Substitutions in a minibinder against an anti-sigma-B factor antagonist

The target is the anti-sigma-B factor antagonist from Streptomyces.

Target sequence: MERTAPREFLDADGNPAIAVDGVRMSYACRPECTVVTFTGIRGGLDLYNAPVFRDRLRDLVAGGCGDMVIVLADIGYVDETALGAFVFVRKRLRRTGHGVRIVEADPGSHLRKLVRQTGMTSIFPLFDRLEDALAELAGNGAGTGEAASARAGRTAPTEHRAHSGGPPGT

Starting binder: SKEEELKKLYNLAQVILEYLDDSEYKEKRKEFKKRAEEIIKAKNLEEMKKLYEEMKEYFKEQANK

The two are predicted to dock like this:
Amino acid sequence: MERTAPREFLDADGNPAIAVDGVRMSYACRPECTVVTFTGIRGGLDLYNAPVFRDRLRDLVAGGCGDMVIVLADIGYVDETALGAFVFVRKRLRRTGHGVRIVEADPGSHLRKLVRQTGMTSIFPLFDRLEDALAELAGNGAGTGEAASARAGRTAPTEHRAHSGGPPGT
Amino acid sequence: SKEEELKKLYNLAQVILEYLDDSEYKEKRKEFKKRAEEIIKAKNLEEMKKLYEEMKEYFKEQANK
């Protein structure tokens, strides 16, 4: 099946972004983590676009992005291929002592259903709001974070994969 | 439909295979992958259900180590 080629651009906030088949992925490097946001334009994450996003996430990890917070914003649906991409990213980050946190506000979302169906609630910290994920990462939220995550709070500084227009690693 | 359920279970199994894509699980991953491919080709929903449950139990055991 012929799919629309990925389109790369800067979003309204100047963050690097890629759009494929009605979904946009953008990322913002912060001192404590890289925030990756998937936004639904006219679709969801599925077998047709998730591999493109998986490869882009692989590049971010290879460039030393540190901890990652994945935000699902207005995504219509998420399938098994998309969850597999998040598992792939998690494995890569764990090799350097970093983790993946997922923000999905909708308790009835496809993502939350898939995580339950696969039994992967134990490996993906899920948050309702970005603020909660960031507080847990910083280790200072009341009753939400623990000292066990303190060593994972560092964002690796990196400029070696940046092109002139891309955001540098923190 | 049975065909849709079969494909869904196969795709869920692929998520577990992604978790198992590490040298620690190399032989078990290879076994599960081969079985899943044979079962989907044979369109055998009941065998896919059995394999998927087996894979989930294996994943649960490994994730709790």
């Amino acid at each position: 099946m012929e799919r629309t080629a990925p389109r790369e651009f800067l979003d309204a906030d100047g963050n690097p972004a890629i759009a494929v088949d009605g979904v946009r992925m953008s990322y913002a490097c912060r001192p404590e983590c890289t925030v990756v946001t998937f936004t639904g334009i006219r679709g969801g994450l599925d077998l047709y676009n998730a591999p493109v996003f998986r490869d882009r996430l692989r590049d971010l990890v290879a460039g030393g992005c540190g901890d990652m917070v994945i935000v699902l914003a207005d995504i219509g649906y998420v399938d098994e291929t998309a969850l597999g991409a998040f598992v792939f990213v998690r494995k890569r980050l764990r090799r350097t002592g970093h983790g993946v946190r997922i923000v999905e506000a909708d308790p009835g979302s496809h993502l939350r259903k898939l995580v339950r169906q696969t039994g992967m609630t134990s490996i993906f910290p899920l948050f309702d709001r970005l603020e909660d994920a960031l507080a847990e990462l910083a280790g200072n939220g009341a009753g939400t974070g623990e000292a066990a995550s303190a060593r994972a709070g560092r964002t690796a500084p990196t400029e070696h994969r940046a092109h002139s227009g891309g955001p540098p690693g923190t | 439909s049975k065909e849709e359920e079969l494909k869904k279970l196969y795709n869920l199994a692929q998520v577990i295979l992604e978790y198992l894509d590490d040298s620690e699980y190399k032989e078990k991953r290879k076994e599960f992958k081969k079985r899943a491919e044979e079962i989907i080709k044979a369109k055998n929903l009941e065998e896919m259900k059995k394999l998927y449950e087996e894979m989930k139990e294996y994943f649960k055991e490994q994730a709790n180590k």

All structures and verdicts on binding here come from predictions of the interface, and none has been checked by experiment.

1. Problem: What does N11→H, in the binder's first helix, do to the starting design? Solution: The predicted effect is negative. N11 rests against target E80, whereas the histidine mutant cannot be placed reliably on the target. The bulkier ring may fit poorly there. The starting sequence remains the working design.

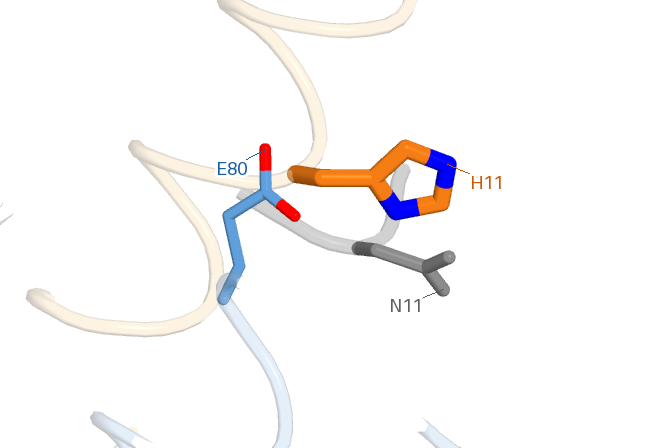
N11→H beside target E80, with the old side chain in gray, the new one in orange and the target in blue. These views use one predicted model apiece and draw its polar contacts as dashes; the description keeps to bonds found in a majority of the models.

2. Problem: How does R29→Y, in helix 2, fare? Solution: It brings a large predicted gain and enters the working design. Neither residue makes lasting contact with the target, but two salt bridges appear elsewhere: binder K8 to target E80, and binder E18 to target K91. Tyrosine may act indirectly, by settling the binder's helices.

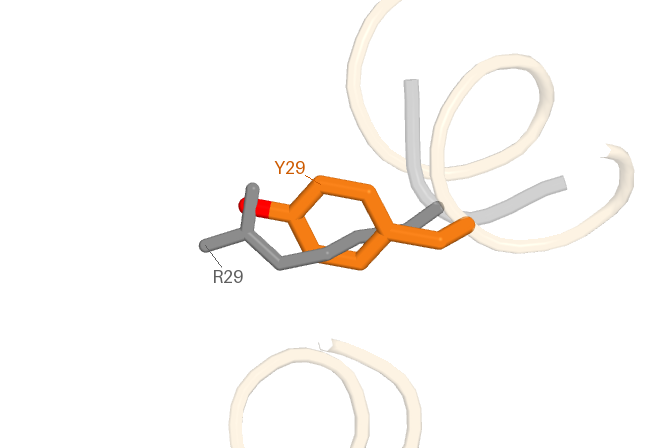
R29→Y, with no target residue near enough to draw.

3. Problem: What follows from combining V15→W in helix 1 with Y52→T in helix 3? Solution: The mutant is far less likely to bind, by the model. V15 nestles among target E80, L83, T118 and M120, and binder Y52 hydrogen-bonds to the backbone of target Q117. With both replaced, no dependable binding arrangement emerges. Tryptophan probably overfills the valine's space, though either substitution could be responsible.

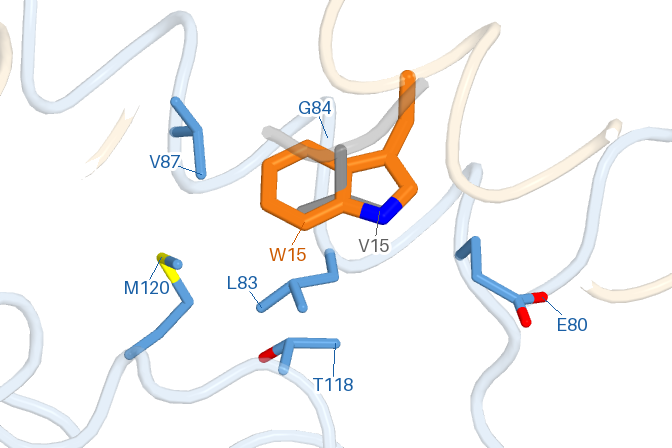
V15→W among target E80, L83, G84, V87, T118 and M120.

4. Problem: Does lengthening a loop side chain with D22→E matter? Solution: The predicted effect is neutral, so D22 stays. Aspartate has no steady partner, while glutamate reaches target K91 and forms a salt bridge with target R95. Such a pair may be too exposed to water to add much.

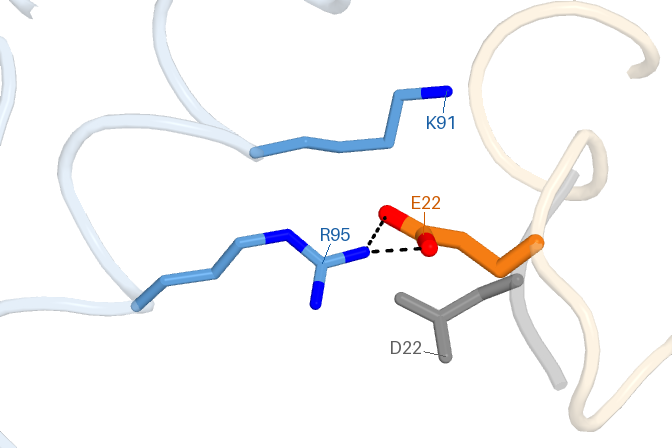
D22→E with target K91 and R95.

5. Problem: What happens when V15→A shortens a helix 1 side chain? Solution: The result is a large predicted loss. Alanine keeps contact with target L83 but no longer reaches E80, T118 or M120, and binder K8 loses its salt bridge. New contacts from binder K56 to target Q117 and T118 do not compensate. A lone methyl group seems to leave this largely nonpolar site underfilled.

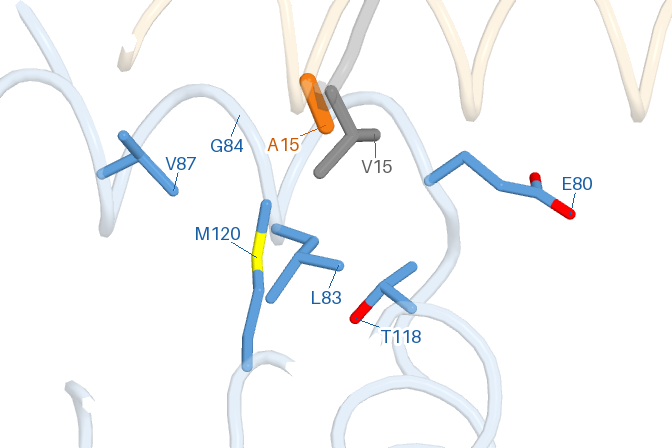
V15→A among target E80, L83, G84, V87, T118 and M120.

6. Problem: How does the model respond to N11→D in helix 1? Solution: It is predicted to be tolerated, with no advantage, and is not kept. Aspartate still lies against target E80 despite their shared negative charge, and binder K56 gains contact with target T118. Taken with the histidine mutant, this suggests that size matters more than charge at position 11.

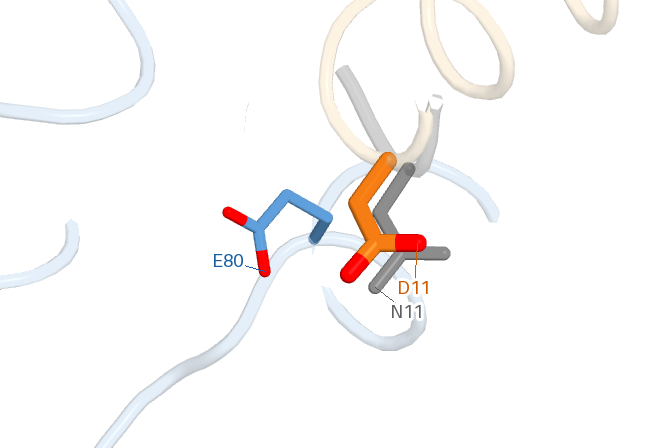
N11→D next to target E80.

7. Problem: What is the effect of E18→S, late in helix 1? Solution: It is predicted to be very damaging. Glutamate lies across target G84, V87 and F88 and pairs its charge with K91. Serine retains only a backbone hydrogen bond with K91, and binder K8 also parts from target E80. The site appears to reward both the length and the charge of glutamate.

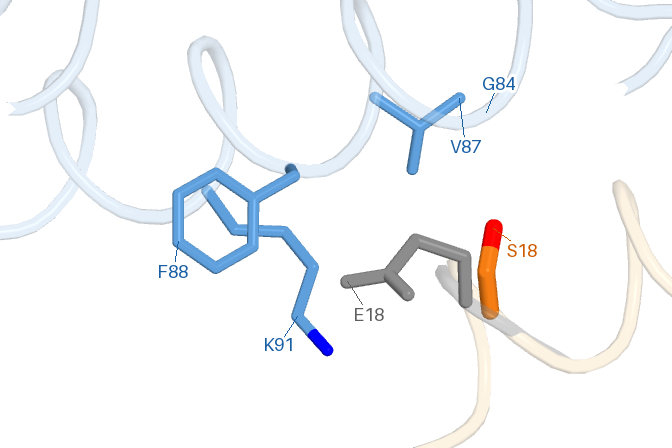
E18→S facing target G84, V87, F88 and K91.

8. Problem: How do Y52→F and N64→A, both in helix 3, perform together? Solution: By the model, this mutant is far more likely to bind, and both substitutions join the working design. Without the hydroxyl, F52 gives up the hydrogen bond to the target Q117 backbone and only grazes Q117 and T118. A64 loses asparagine's faint contact with target S122. Meanwhile, binder L12 and K56 settle against target T118. Shedding polar groups may let the helices seat better, but neither substitution can be credited alone.

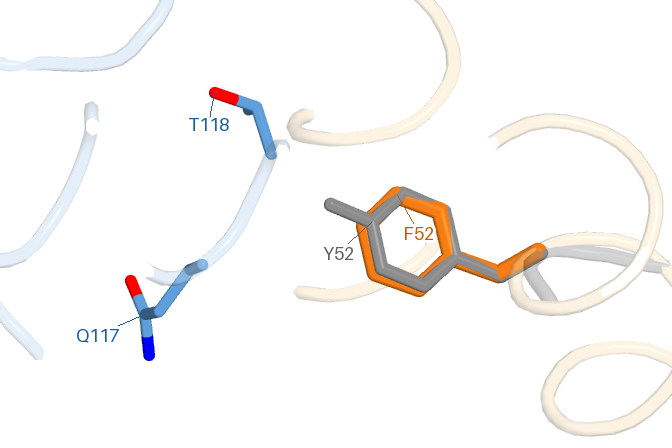
Y52→F near target Q117 and T118, with the earlier binder superimposed on the new pose.

9. Problem: What comes of D22→A in the loop together with A63→W in helix 3? Solution: The predicted effect is strongly negative. Tryptophan presses against target S122 and I123, which alanine only brushed. However, binder position 22 loses its light touch on target R95, and the salt bridge from binder K8 to target E80 breaks. Added bulk may shift the binder, or the loop's charge may matter; the pair leaves this open.

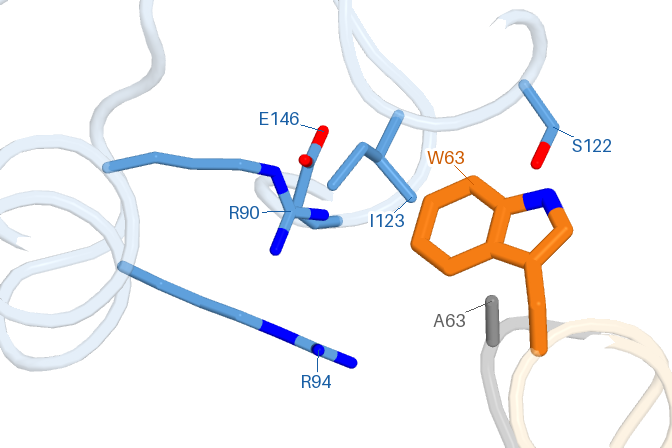
A63→W with target R90, R94, S122, I123 and E146.

10. Problem: What do two aromatic exchanges, Y10→F in helix 1 and F59→W in helix 3, produce? Solution: They give a predicted loss. Position 10 has no steady target contact either way. W59 keeps phenylalanine's contacts with target G119, M120 and I123, and binder W59 and K56 gain hydrogen bonds to the target backbone at T118 and Q117, respectively. Yet binder L12 leaves T118. The larger ring may disturb nearby packing, although its effect is not isolated.

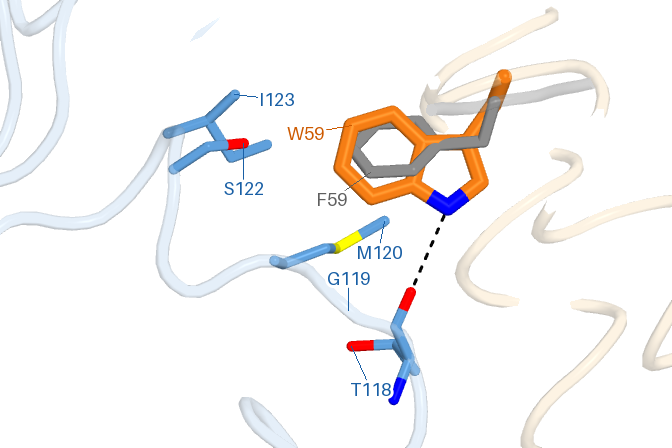
F59→W by target T118, G119, M120, S122 and I123, with the earlier binder overlaid on the new pose.

11. Problem: Where do K7→R and E18→A, both in helix 1, lead? Solution: The model finds binding less likely. Neither residue at position 7 engages the target. A18 keeps the backbone hydrogen bond with target K91 but forfeits the salt bridge and the packing on G84, V87 and F88. Binder Y19 gains a backbone hydrogen bond with K91, while binder L12 loses target E80. Given the serine mutant, E18→A is the likelier cause.

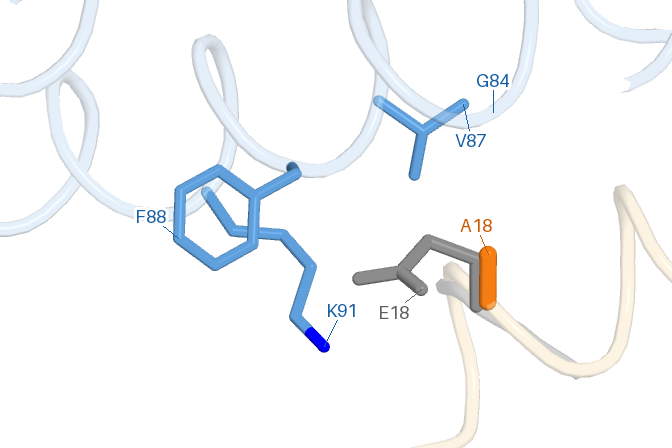
E18→A facing target G84, V87, F88 and K91.

12. Problem: Does adding a positive charge to helix 1 with Y10→R alter the prediction? Solution: Binding is about as likely as before, by the model, and Y10 stays. Neither side chain holds a target contact. Binder L12 again leaves target T118, so losing that contact is probably not enough to explain mutant 10.

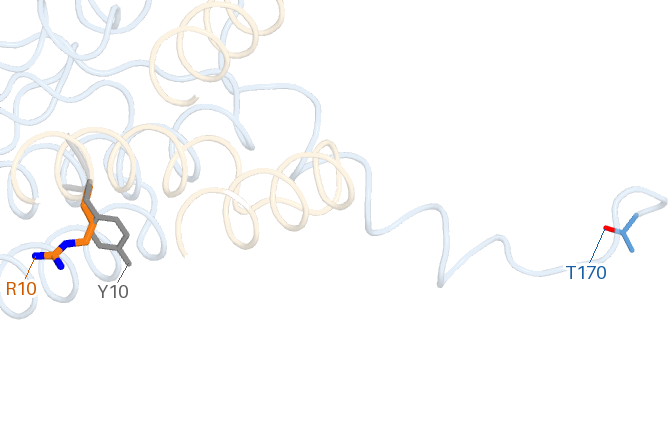
Y10→R with target T170.

13. Problem: What about L9→F in helix 1 paired with E53→K in helix 3? Solution: There is no clear predicted gain or loss, and neither is kept. Both positions stay out of steady contact with the target, which may explain their tolerance. Nearby, binder K56 picks up target G119 and the Q117 backbone, while binder L12 releases target T118.

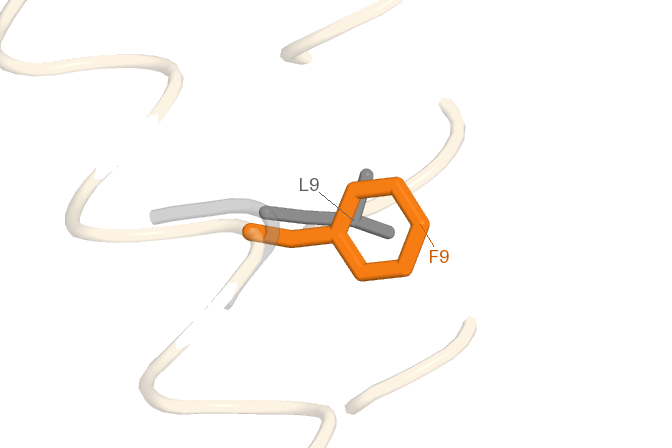
L9→F, with no target residue within drawing range.

14. Problem: How does F59→L, in helix 3, compare with the working design? Solution: It is predicted to be damaging. Leucine still meets target M120 and I123 but misses G119. A flat phenyl ring probably covers this target loop, including the backbone at glycine, better than a smaller, branched side chain.

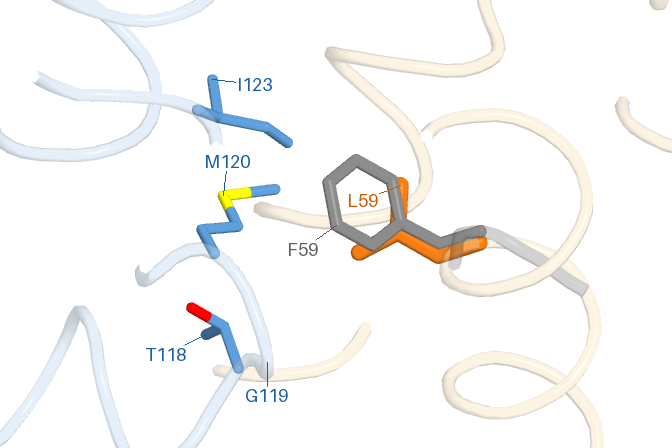
F59→L by target T118, G119, M120 and I123.

15. Problem: What results from V15→F in helix 1 with K56→R in helix 3? Solution: A large predicted loss follows. In the working design, both positions touch target T118, and the valine also meets E80, L83 and M120. The model finds no trustworthy placement for the mutant. Arginine may contribute, but the resemblance to mutant 3 suggests that position 15 lacks room for an aromatic ring.

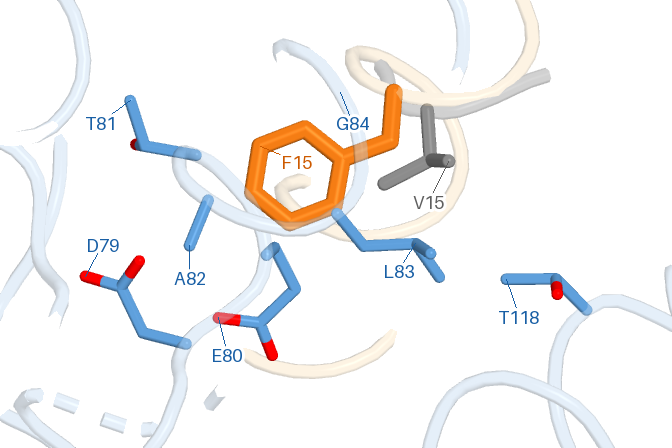
V15→F near target D79 to G84 and T118, with the mutant overlaid on the working design's pose.

16. Problem: What does D21→W do in the loop after helix 1? Solution: Its predicted effect is strongly negative. The backbone hydrogen bond with target K91 survives, and binder Y19 adds another, but binder E18 loses its salt bridge to that lysine. Replacing a small acid with a large ring may disrupt the arrangement that holds K91.

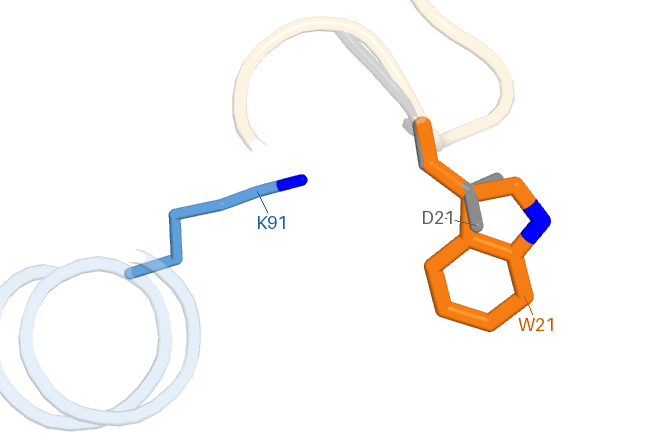
D21→W beside target K91.

17. Problem: How does a charge reversal in helix 1, K7→E, turn out? Solution: It is predicted to be tolerated without benefit, and K7 stays. Neither lysine nor glutamate makes a lasting target contact, so charge at this position seems to matter little.

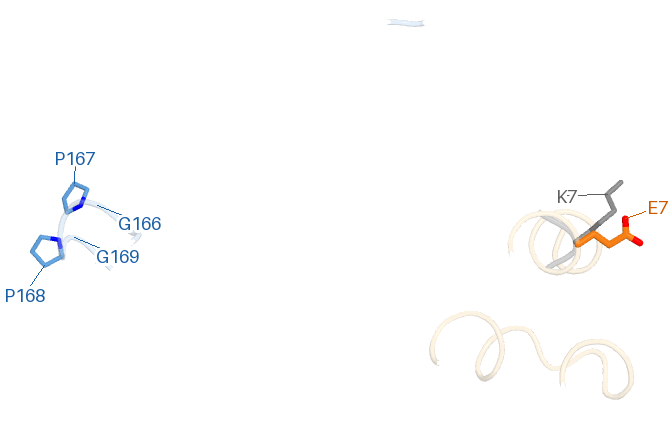
K7→E with target G166, P167, P168 and G169.

The best design overall is mutant 8, which carries R29→Y, Y52→F and N64→A. Its interface is confidently modelled, and it is predicted to be far more likely to bind than the starting design.

Final binder: SKEEELKKLYNLAQVILEYLDDSEYKEKYKEFKKRAEEIIKAKNLEEMKKLFEEMKEYFKEQAAK

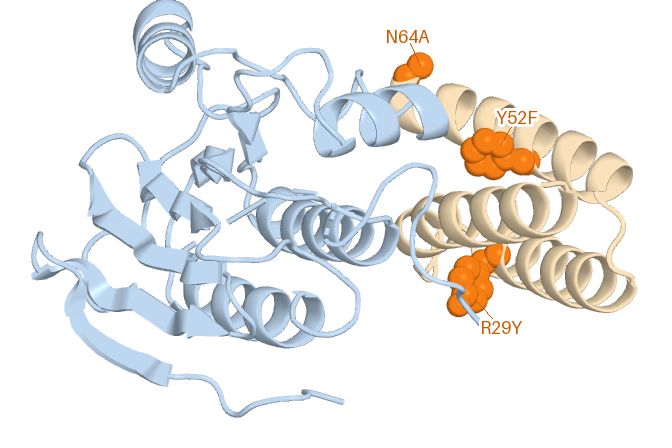
The final complex, with the target in pale blue, the binder in pale orange and side chains that differ from the start as orange spheres.

The predictions favor a binder that lays helix 1 along the target helix spanning E80 to K91. Binder position 15 wants a medium nonpolar side chain, such as valine, between target L83, T118 and M120. Position 18 wants glutamate, long enough to cross target V87 and F88 and pair with K91, with binder D21 close by. Binder K8 pairs with target E80, beside a compact asparagine or aspartate at position 11. Binder L12 and Y19, never varied, add packing near target T118 and V87, respectively.

On helix 3, the predictions favor phenylalanine at 59 over target G119, M120 and I123, with binder K56 against target T118. They also favor binder Y29 and the F52 and A64 pair, despite little direct contact. They disfavor shrinking positions 15, 18 or 59, histidine at 11, tryptophan at 21 and, probably, aromatic rings at 15. An extra salt bridge or hydrogen bond does not by itself ensure a predicted gain.